Tuning a minibinder against an LpxI N-terminal domain-containing protein

The target, from Fretibacterium and possibly one domain of the full protein: MTDPIAGAPIALIAGEGALPEAIARKLAEAGEAPLVLAVRDDLEALAPFARRLVRLRWPSLGRGVREMRRFGAGRVIMAGWIPKRVIYFLPLLFDRLSRSVLAGSLMDDHSLLGAVVRALEREGFSVIPY

The starting design, a 93-residue minibinder: SKNSKLIKETIKVLNKYIKALKKKTGPVTKDEVADIKDDIGNVFAAQDKMTKELKKVMKLFQKKYMPKLKKAAGSPKKVIKALEEFIKDLEKL

Structure prediction before any mutation:
């Protein structure tokens, strides 16, 4: 018996730090090379382990959702960090979904990650723990 | 006239999409237009500082070209025209 989402392709939302590469490598070695949605400058470390690689220097959740749907992803891993300052830098360029998440998180100091998880779950993705 | 790194990178993205759209045989979707806008935004978000030049380019994009791209959705020809016009305006900065 399998969870309908459990075997679906994996998307990795890859922030800064060493952890996103480690996860991408492990997934690729297991034959589950992911879609990598990179919210970081250095893509070189991730590229060998990504079945598909999309740069999102400025997070666009709407673009992320579109790319995950194009890939057929059902499971999402979020790893690394995104500097909070980036979110305030170019608010007018956010798509509608990202603006909604950002507006909600500004009302609560620790809610940005939770708001992203809830938005992805509402869009039909299973956000799984590392 | 010579173009800054910001303007050159922006034009590079615009030319990429113009080339792709010239090969397109069907309508351009709203999602594809959204992708174009996101890739332009990625160039802006890569900047370290909010310089006067960046403010000018973002304002030009936001005030003139975001609405044109939204209205042009569905038509590769109209999207190409909007992107070509954007390039011309950028070259005047």
């Amino acid at each position: 018996m399998t969870d309908p989402i459990a075997g679906a392709p994996i998307a990795l939302i890859a922030g800064e730090g060493a952890l996103p590469e480690a996860i991408a490598r492990k997934l690729a070695e297991a034959g589950e090379a992911p879609l990598v949605l990179a919210v970081r400058d250095d893509l070189e470390a991730l590229a060998p382990f990504a079945r598909r690689l999309v740069r999102l220097r400025w997070p666009s959740l709407g673009r992320g959702v579109r790319e995950m749907r194009r890939f057929g992803a059902g499971r999402v891993i979020m790893a690394g960090w995104i500097p909070k300052r980036v979110i305030y830098f170019l608010p007018l360029l956010f798509d509608r979904l990202s603006r909604s998440v950002l507006a909600g998180s500004l009302m609560d100091d620790h809610s940005l990650l939770g708001a992203v998880v809830r938005a992805l779950e509402r869009e039909g993705f299973s956000v799984i723990p590392y | 006239s010579k173009n800054s790194k910001l303007i050159k990178e922006t034009i590079k993205v615009l030319n990429k999409y113009i080339k792709a759209l010239k090969k397109k045989t069907g309508p351009v979707t709203k999602d594809e237009v959204a992708d174009i806008k996101d890739d332009i935004g990625n160039v802006f978000a890569a900047q370290d500082k909010m310089t006067k030049e960046l403010k000018k380019v973002m304002k030009l994009f936001q005030k003139k070209y975001m609405p044109k791209l939204k209205k042009a959705a569905g038509s590769p020809k109209k999207v190409i025209k909007a992107l070509e016009e954007f390039i011309k305006d950028l070259e005047k900065l």

The site combines positive charge with exposed hydrophobic side chains. On the binder's second helix, D31, D35, D38 and D39 face target arginines R63, R66 and R70, while N42, A45 and A46 meet a target loop at R57 and W58. Binder F44, M50, M58 and F61 rest against target F89, L90 and L93. All structures and outcomes here come from computation, with nothing measured in the laboratory. Each candidate is made from the running best, initially the starting design, and compared with it.

Candidate 1. Binder K37, on the second helix, has no steady contact with the target. What does K37M do? Prediction: the modelled interface improves greatly, and this becomes the running best. M37 packs against target F94, plausibly because an uncharged, flexible side chain suits an aromatic ring. Elsewhere, binder D38 gains contact with target W58 and no longer sits near the like charge of target D95. Binder N42 adds packing against target R55 and a hydrogen bond to the W58 backbone.

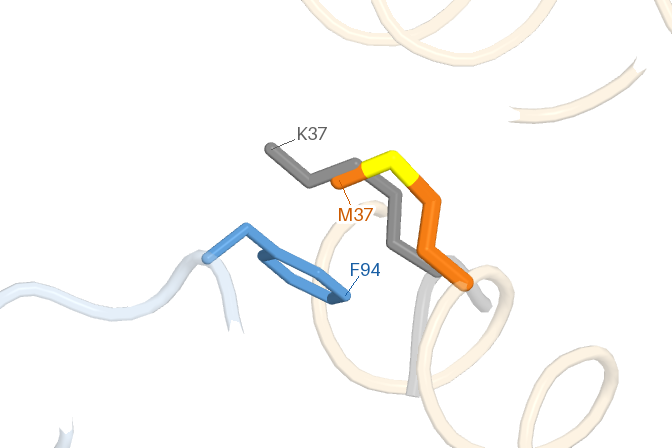
K37M beside target F94, with the old side chain in gray, the new one in orange and target residues in blue. The close-ups each come from a single predicted structure, whose polar contacts are dashed; the text counts only contacts that most of the models share.

Candidate 2. Binder G41, one helical turn along, only grazes target W58. How does G41Y fare? Prediction: it is expected to hurt badly, and is dropped. The model finds no reliable placement for the binder. Glycine has no side chain, so it may let the helix approach the target more closely than a tyrosine ring allows.

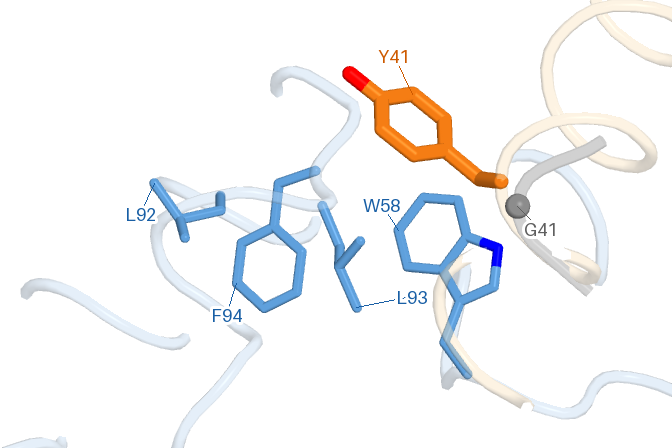
G41Y with target W58, L92, L93 and F94.

Candidate 3. Binder D35 forms salt bridges with target R63, R66 and R70, also packs against R63 and shares a backbone hydrogen bond with it, and lies near the like-charged E67. Binder M66, on the third helix, packs against target F94. What comes of D35Y+M66L? Prediction: the modelled interface deteriorates sharply, and neither mutation is kept. No trustworthy complex emerges. Removing a negative charge from among the arginines is a likely cause, but the pair does not separate the two effects.

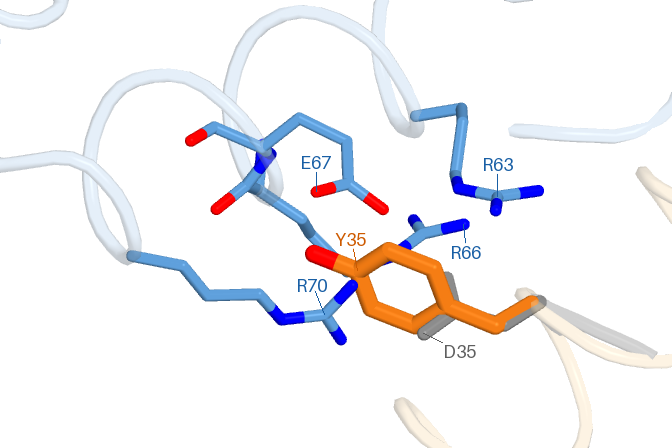
D35Y, laid onto the earlier design's pose, with target R63, R66, E67 and R70.

Candidate 4. In the binder loop after the second helix, D48 brushes target R85, and M50 packs against target Y88 and F89. Does D48P+M50I help or hurt? Prediction: the pair is expected to help, and both mutations join the running best. P48 has no steady target contact, and I50 keeps the same aromatic partners. Proline may stiffen the loop, or branched isoleucine may fit the rings better, but neither can be credited separately.

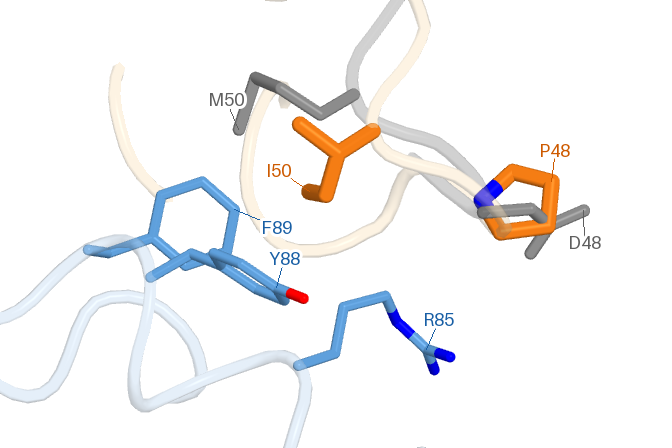
D48P+M50I with target R85, Y88 and F89.

Candidate 5. Binder K55, on the third helix, makes no lasting contact with the target. What happens with K55M? Prediction: the modelled interface deteriorates greatly, so the lysine stays. M55 finds no partner either, and binder I50 loses its packing against target F89. The contacts do little to explain so large a change. Unlike at position 37, this swap exposes a methionine with no target surface to cover.

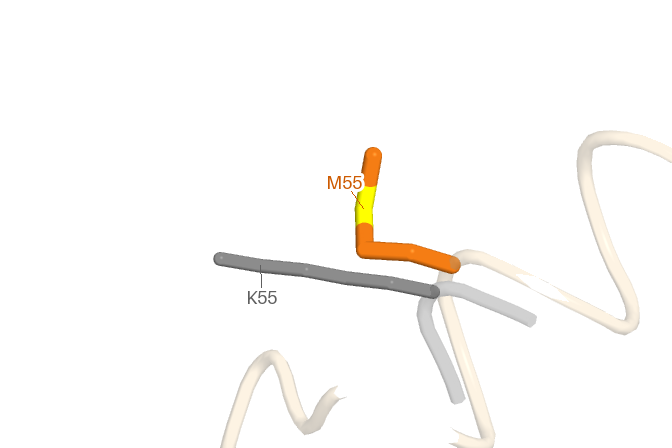
K55M, with no target residue close enough to be drawn.

Candidate 6. Binder N42 hydrogen-bonds to the backbone of target R55, R57 and W58, and packs against R55. How does N42D compare? Prediction: it is expected to hurt, and the running best stands. D42 gains a salt bridge and packing with R57, but keeps only the R57 backbone bond. Binder D38 picks up a hydrogen bond to target S60, while binder D35 loses its backbone bond with R63. Asparagine both donates and accepts hydrogen bonds, whereas charged aspartate only accepts, which probably suits this stretch of backbone less well.

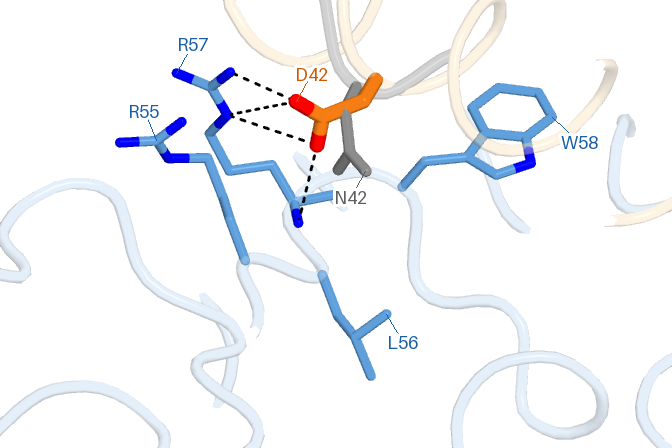
N42D with target R55, L56, R57 and W58.

Candidate 7. Binder A46, late in the second helix, lightly touches target R57. What is the effect of A46I? Prediction: the modelled interface deteriorates severely, and alanine is retained. The binder no longer settles into a dependable position. Isoleucine may be too bulky here, and its branching also favors a helix less than alanine does.

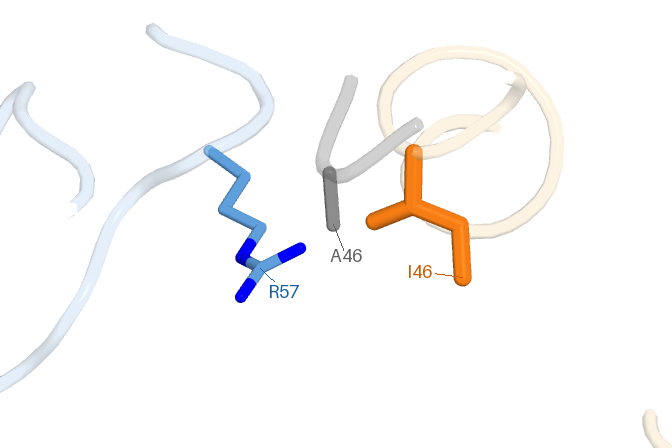
A46I beside target R57.

Candidate 8. Binder D31 packs against target R66, and binder A45 against target R57, W58 and F89. Where does D31H+A45G lead? Prediction: the pair is expected to hurt greatly, and is set aside. The model cannot place the binder with confidence. Histidine removes a negative charge near an arginine, while glycine removes a well-surrounded methyl group and may loosen the helix. Either or both could be responsible.

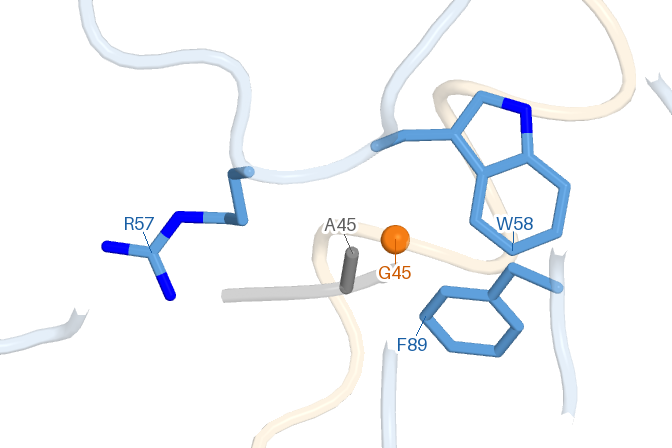
A45G with target R57, W58 and F89.

Candidate 9. Binder D35 still bridges target R63, R66 and R70. What does D35W do on its own? Prediction: the modelled interface deteriorates drastically, so the aspartate remains. No credible binding arrangement is found. Aromatic rings can stack with arginine, but this spot appears to prefer a compact negative group. That reading also fits candidate 3 and leaves the effect of M66L unknown.

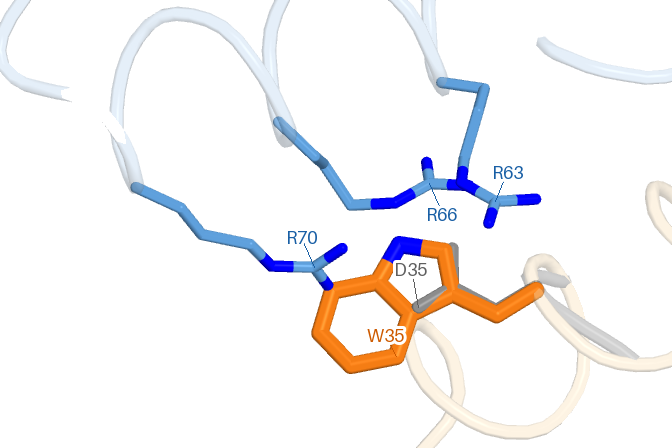
D35W, laid onto the earlier design's pose, with target R63, R66 and R70.

Candidate 10. Binder A34, on the second helix, packs against target F94. How does A34G turn out? Prediction: it is expected to hurt a great deal, and is not carried forward. G34 loses F94 and merely skims target R66. Binder D35 also loses its backbone bond with R63, and binder D38 its packing against W58. The alanine methyl probably helps seat the helix, and glycine's flexibility may add to the cost.

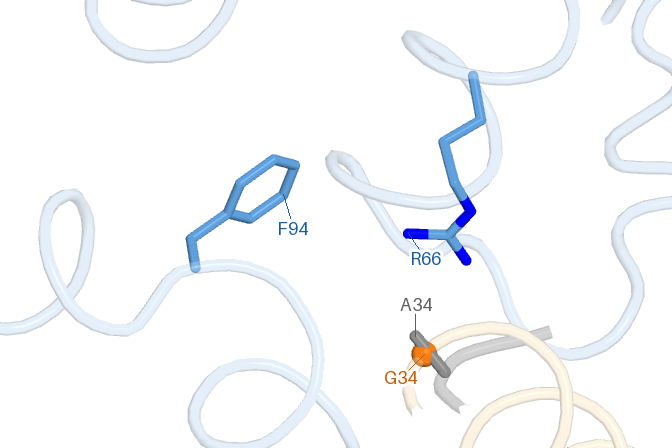
A34G with target R66 and F94.

Candidate 11. Alongside A34 and its contact with target F94, binder D38 hydrogen-bonds to target W58, packs against W58 and R63, and forms a salt bridge with R66. What follows from A34V+D38E? Prediction: the modelled interface deteriorates markedly, and both mutations are discarded. The binder's placement becomes uncertain. Each mutation preserves chemical character but adds bulk, so crowding is plausible, though this pair cannot show where.

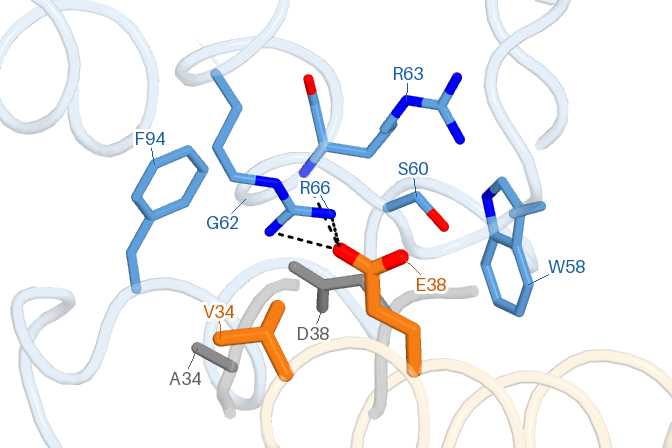
A34V+D38E with target W58, S60, G62, R63, R66 and F94.

Candidate 12. Binder N42 still holds the backbone of target R55, R57 and W58. What about N42G? Prediction: it is expected to hurt severely, and asparagine stays. No convincing complex forms in the model. Glycine offers no side-chain hydrogen bonds, while aspartate kept part of the network and cost less. Together they suggest that the amide anchors this end of the helix.

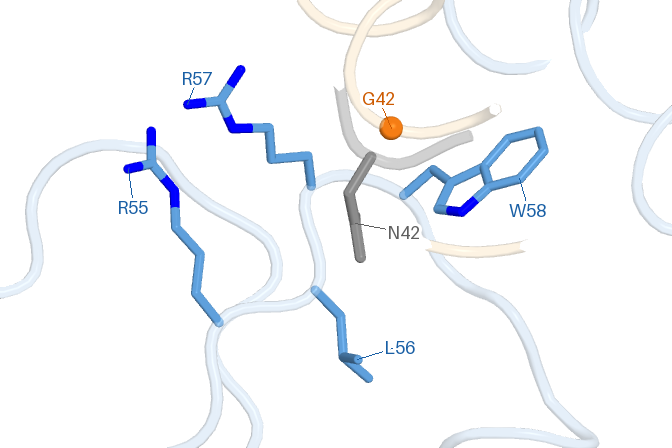
N42G with target R55, L56, R57 and W58.

Candidate 13. Binder A34 remains against target F94. How does A34V fare alone? Prediction: the modelled interface deteriorates greatly, leaving the running best unchanged. Again the binder has no reliable position. Valine is enough to account for candidate 11, so D38E cannot be judged. With glycine also disfavored, position 34 seems to need alanine's size, its liking for helices, or both.

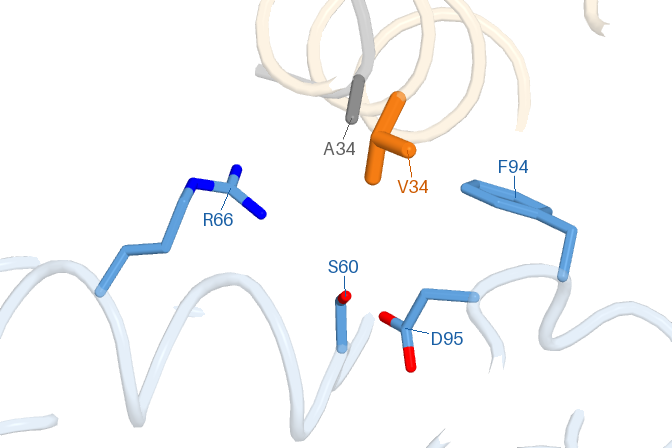
A34V with target S60, R66, F94 and D95.

Candidate 14. Binder M66 packs against target F94 from the third helix. What does M66V bring? Prediction: it is expected to help, and becomes the running best. V66 keeps the F94 contact, and binder Q62 gains a hydrogen bond to the backbone of target L92. The shorter hydrophobic side chain may let the third helix settle closer to the target.

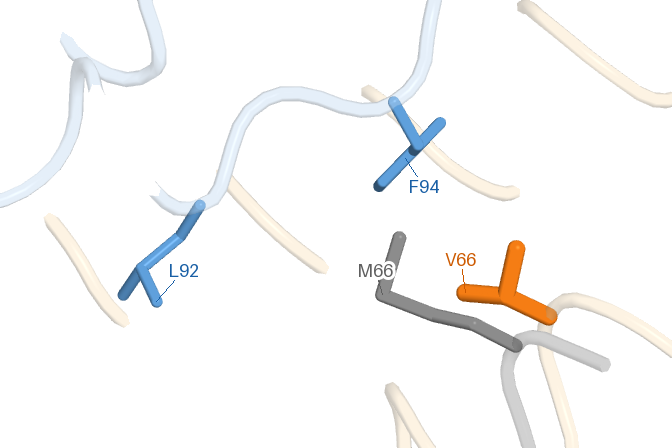
M66V with target L92 and F94.

Candidate 15. Binder K49, in the loop between the second and third helices, has no steady target partner. What does K49S change? Prediction: the modelled interface stays about the same, and the mutation is not adopted. S49 makes only glancing contact with target R85, suggesting that neither side chain contributes much.

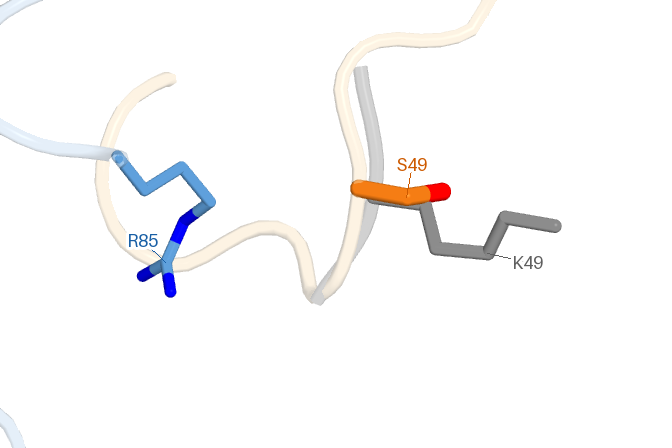
K49S beside target R85.

Candidate 16. Binder D31 packs against target R66. How does D31E compare? Prediction: it is expected to make little difference, so the running best stands. E31 also packs against R66 and keeps the negative charge. This position apparently has room for either acid.

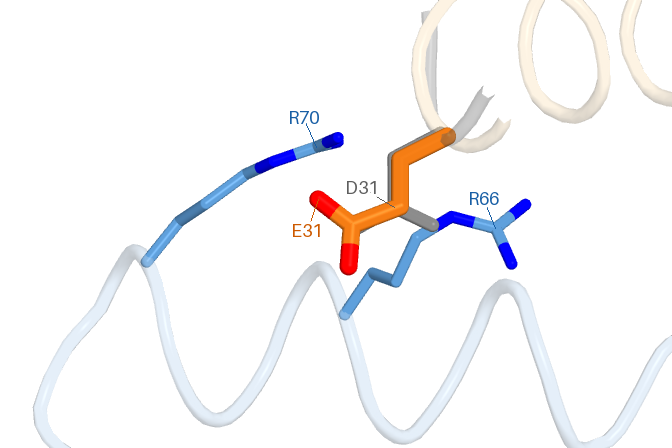
D31E with target R66 and R70.

The overall best is candidate 14, which carries K37M+D48P+M50I+M66V. Its interface is modelled with confidence and is predicted to be far better than that of the starting design.

Its sequence: SKNSKLIKETIKVLNKYIKALKKKTGPVTKDEVADIMDDIGNVFAAQPKITKELKKVMKLFQKKYVPKLKKAAGSPKKVIKALEEFIKDLEKL

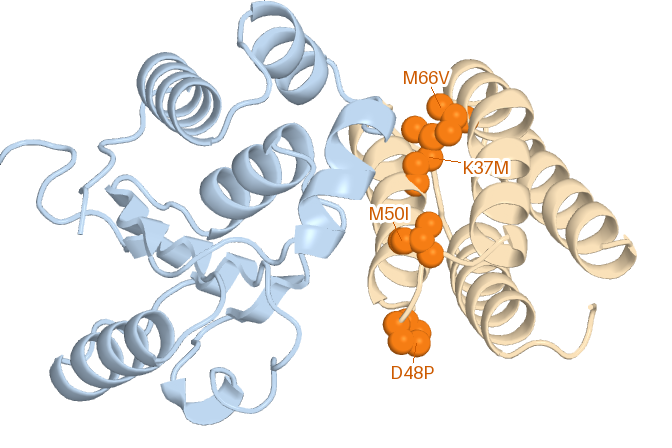
The whole final complex, with the target in pale blue, the binder in pale orange and the side chains that differ from the start as orange spheres.

What does this target want from a binder? The predictions favor acidic side chains facing target R63, R66 and R70, with binder D35 at the center and D38 and D39 alongside. Position 31 accepts aspartate or glutamate. They also favor asparagine at binder position 42, whose amide bonds to the backbone of target R55, R57 and W58.

Hydrophobic packing carries much of the remaining modelled interface. Binder M37, F61 and V66 gather around target F94, while I50 and M58 cover target Y88 and F89, and A45 nestles among target R57, W58 and F89. Binder Q47, Q62 and K70 add hydrogen bonds involving backbone atoms at target R85, L92 and F94, respectively.

Where the second helix runs close to the target, the predictions favor keeping the small residues A34, G41 and A46. They argue against bulkier side chains at those positions, glycine at 34 or 42, aspartate at 42, a large aromatic at 35, and methionine at 55, where it has no target surface to pack against.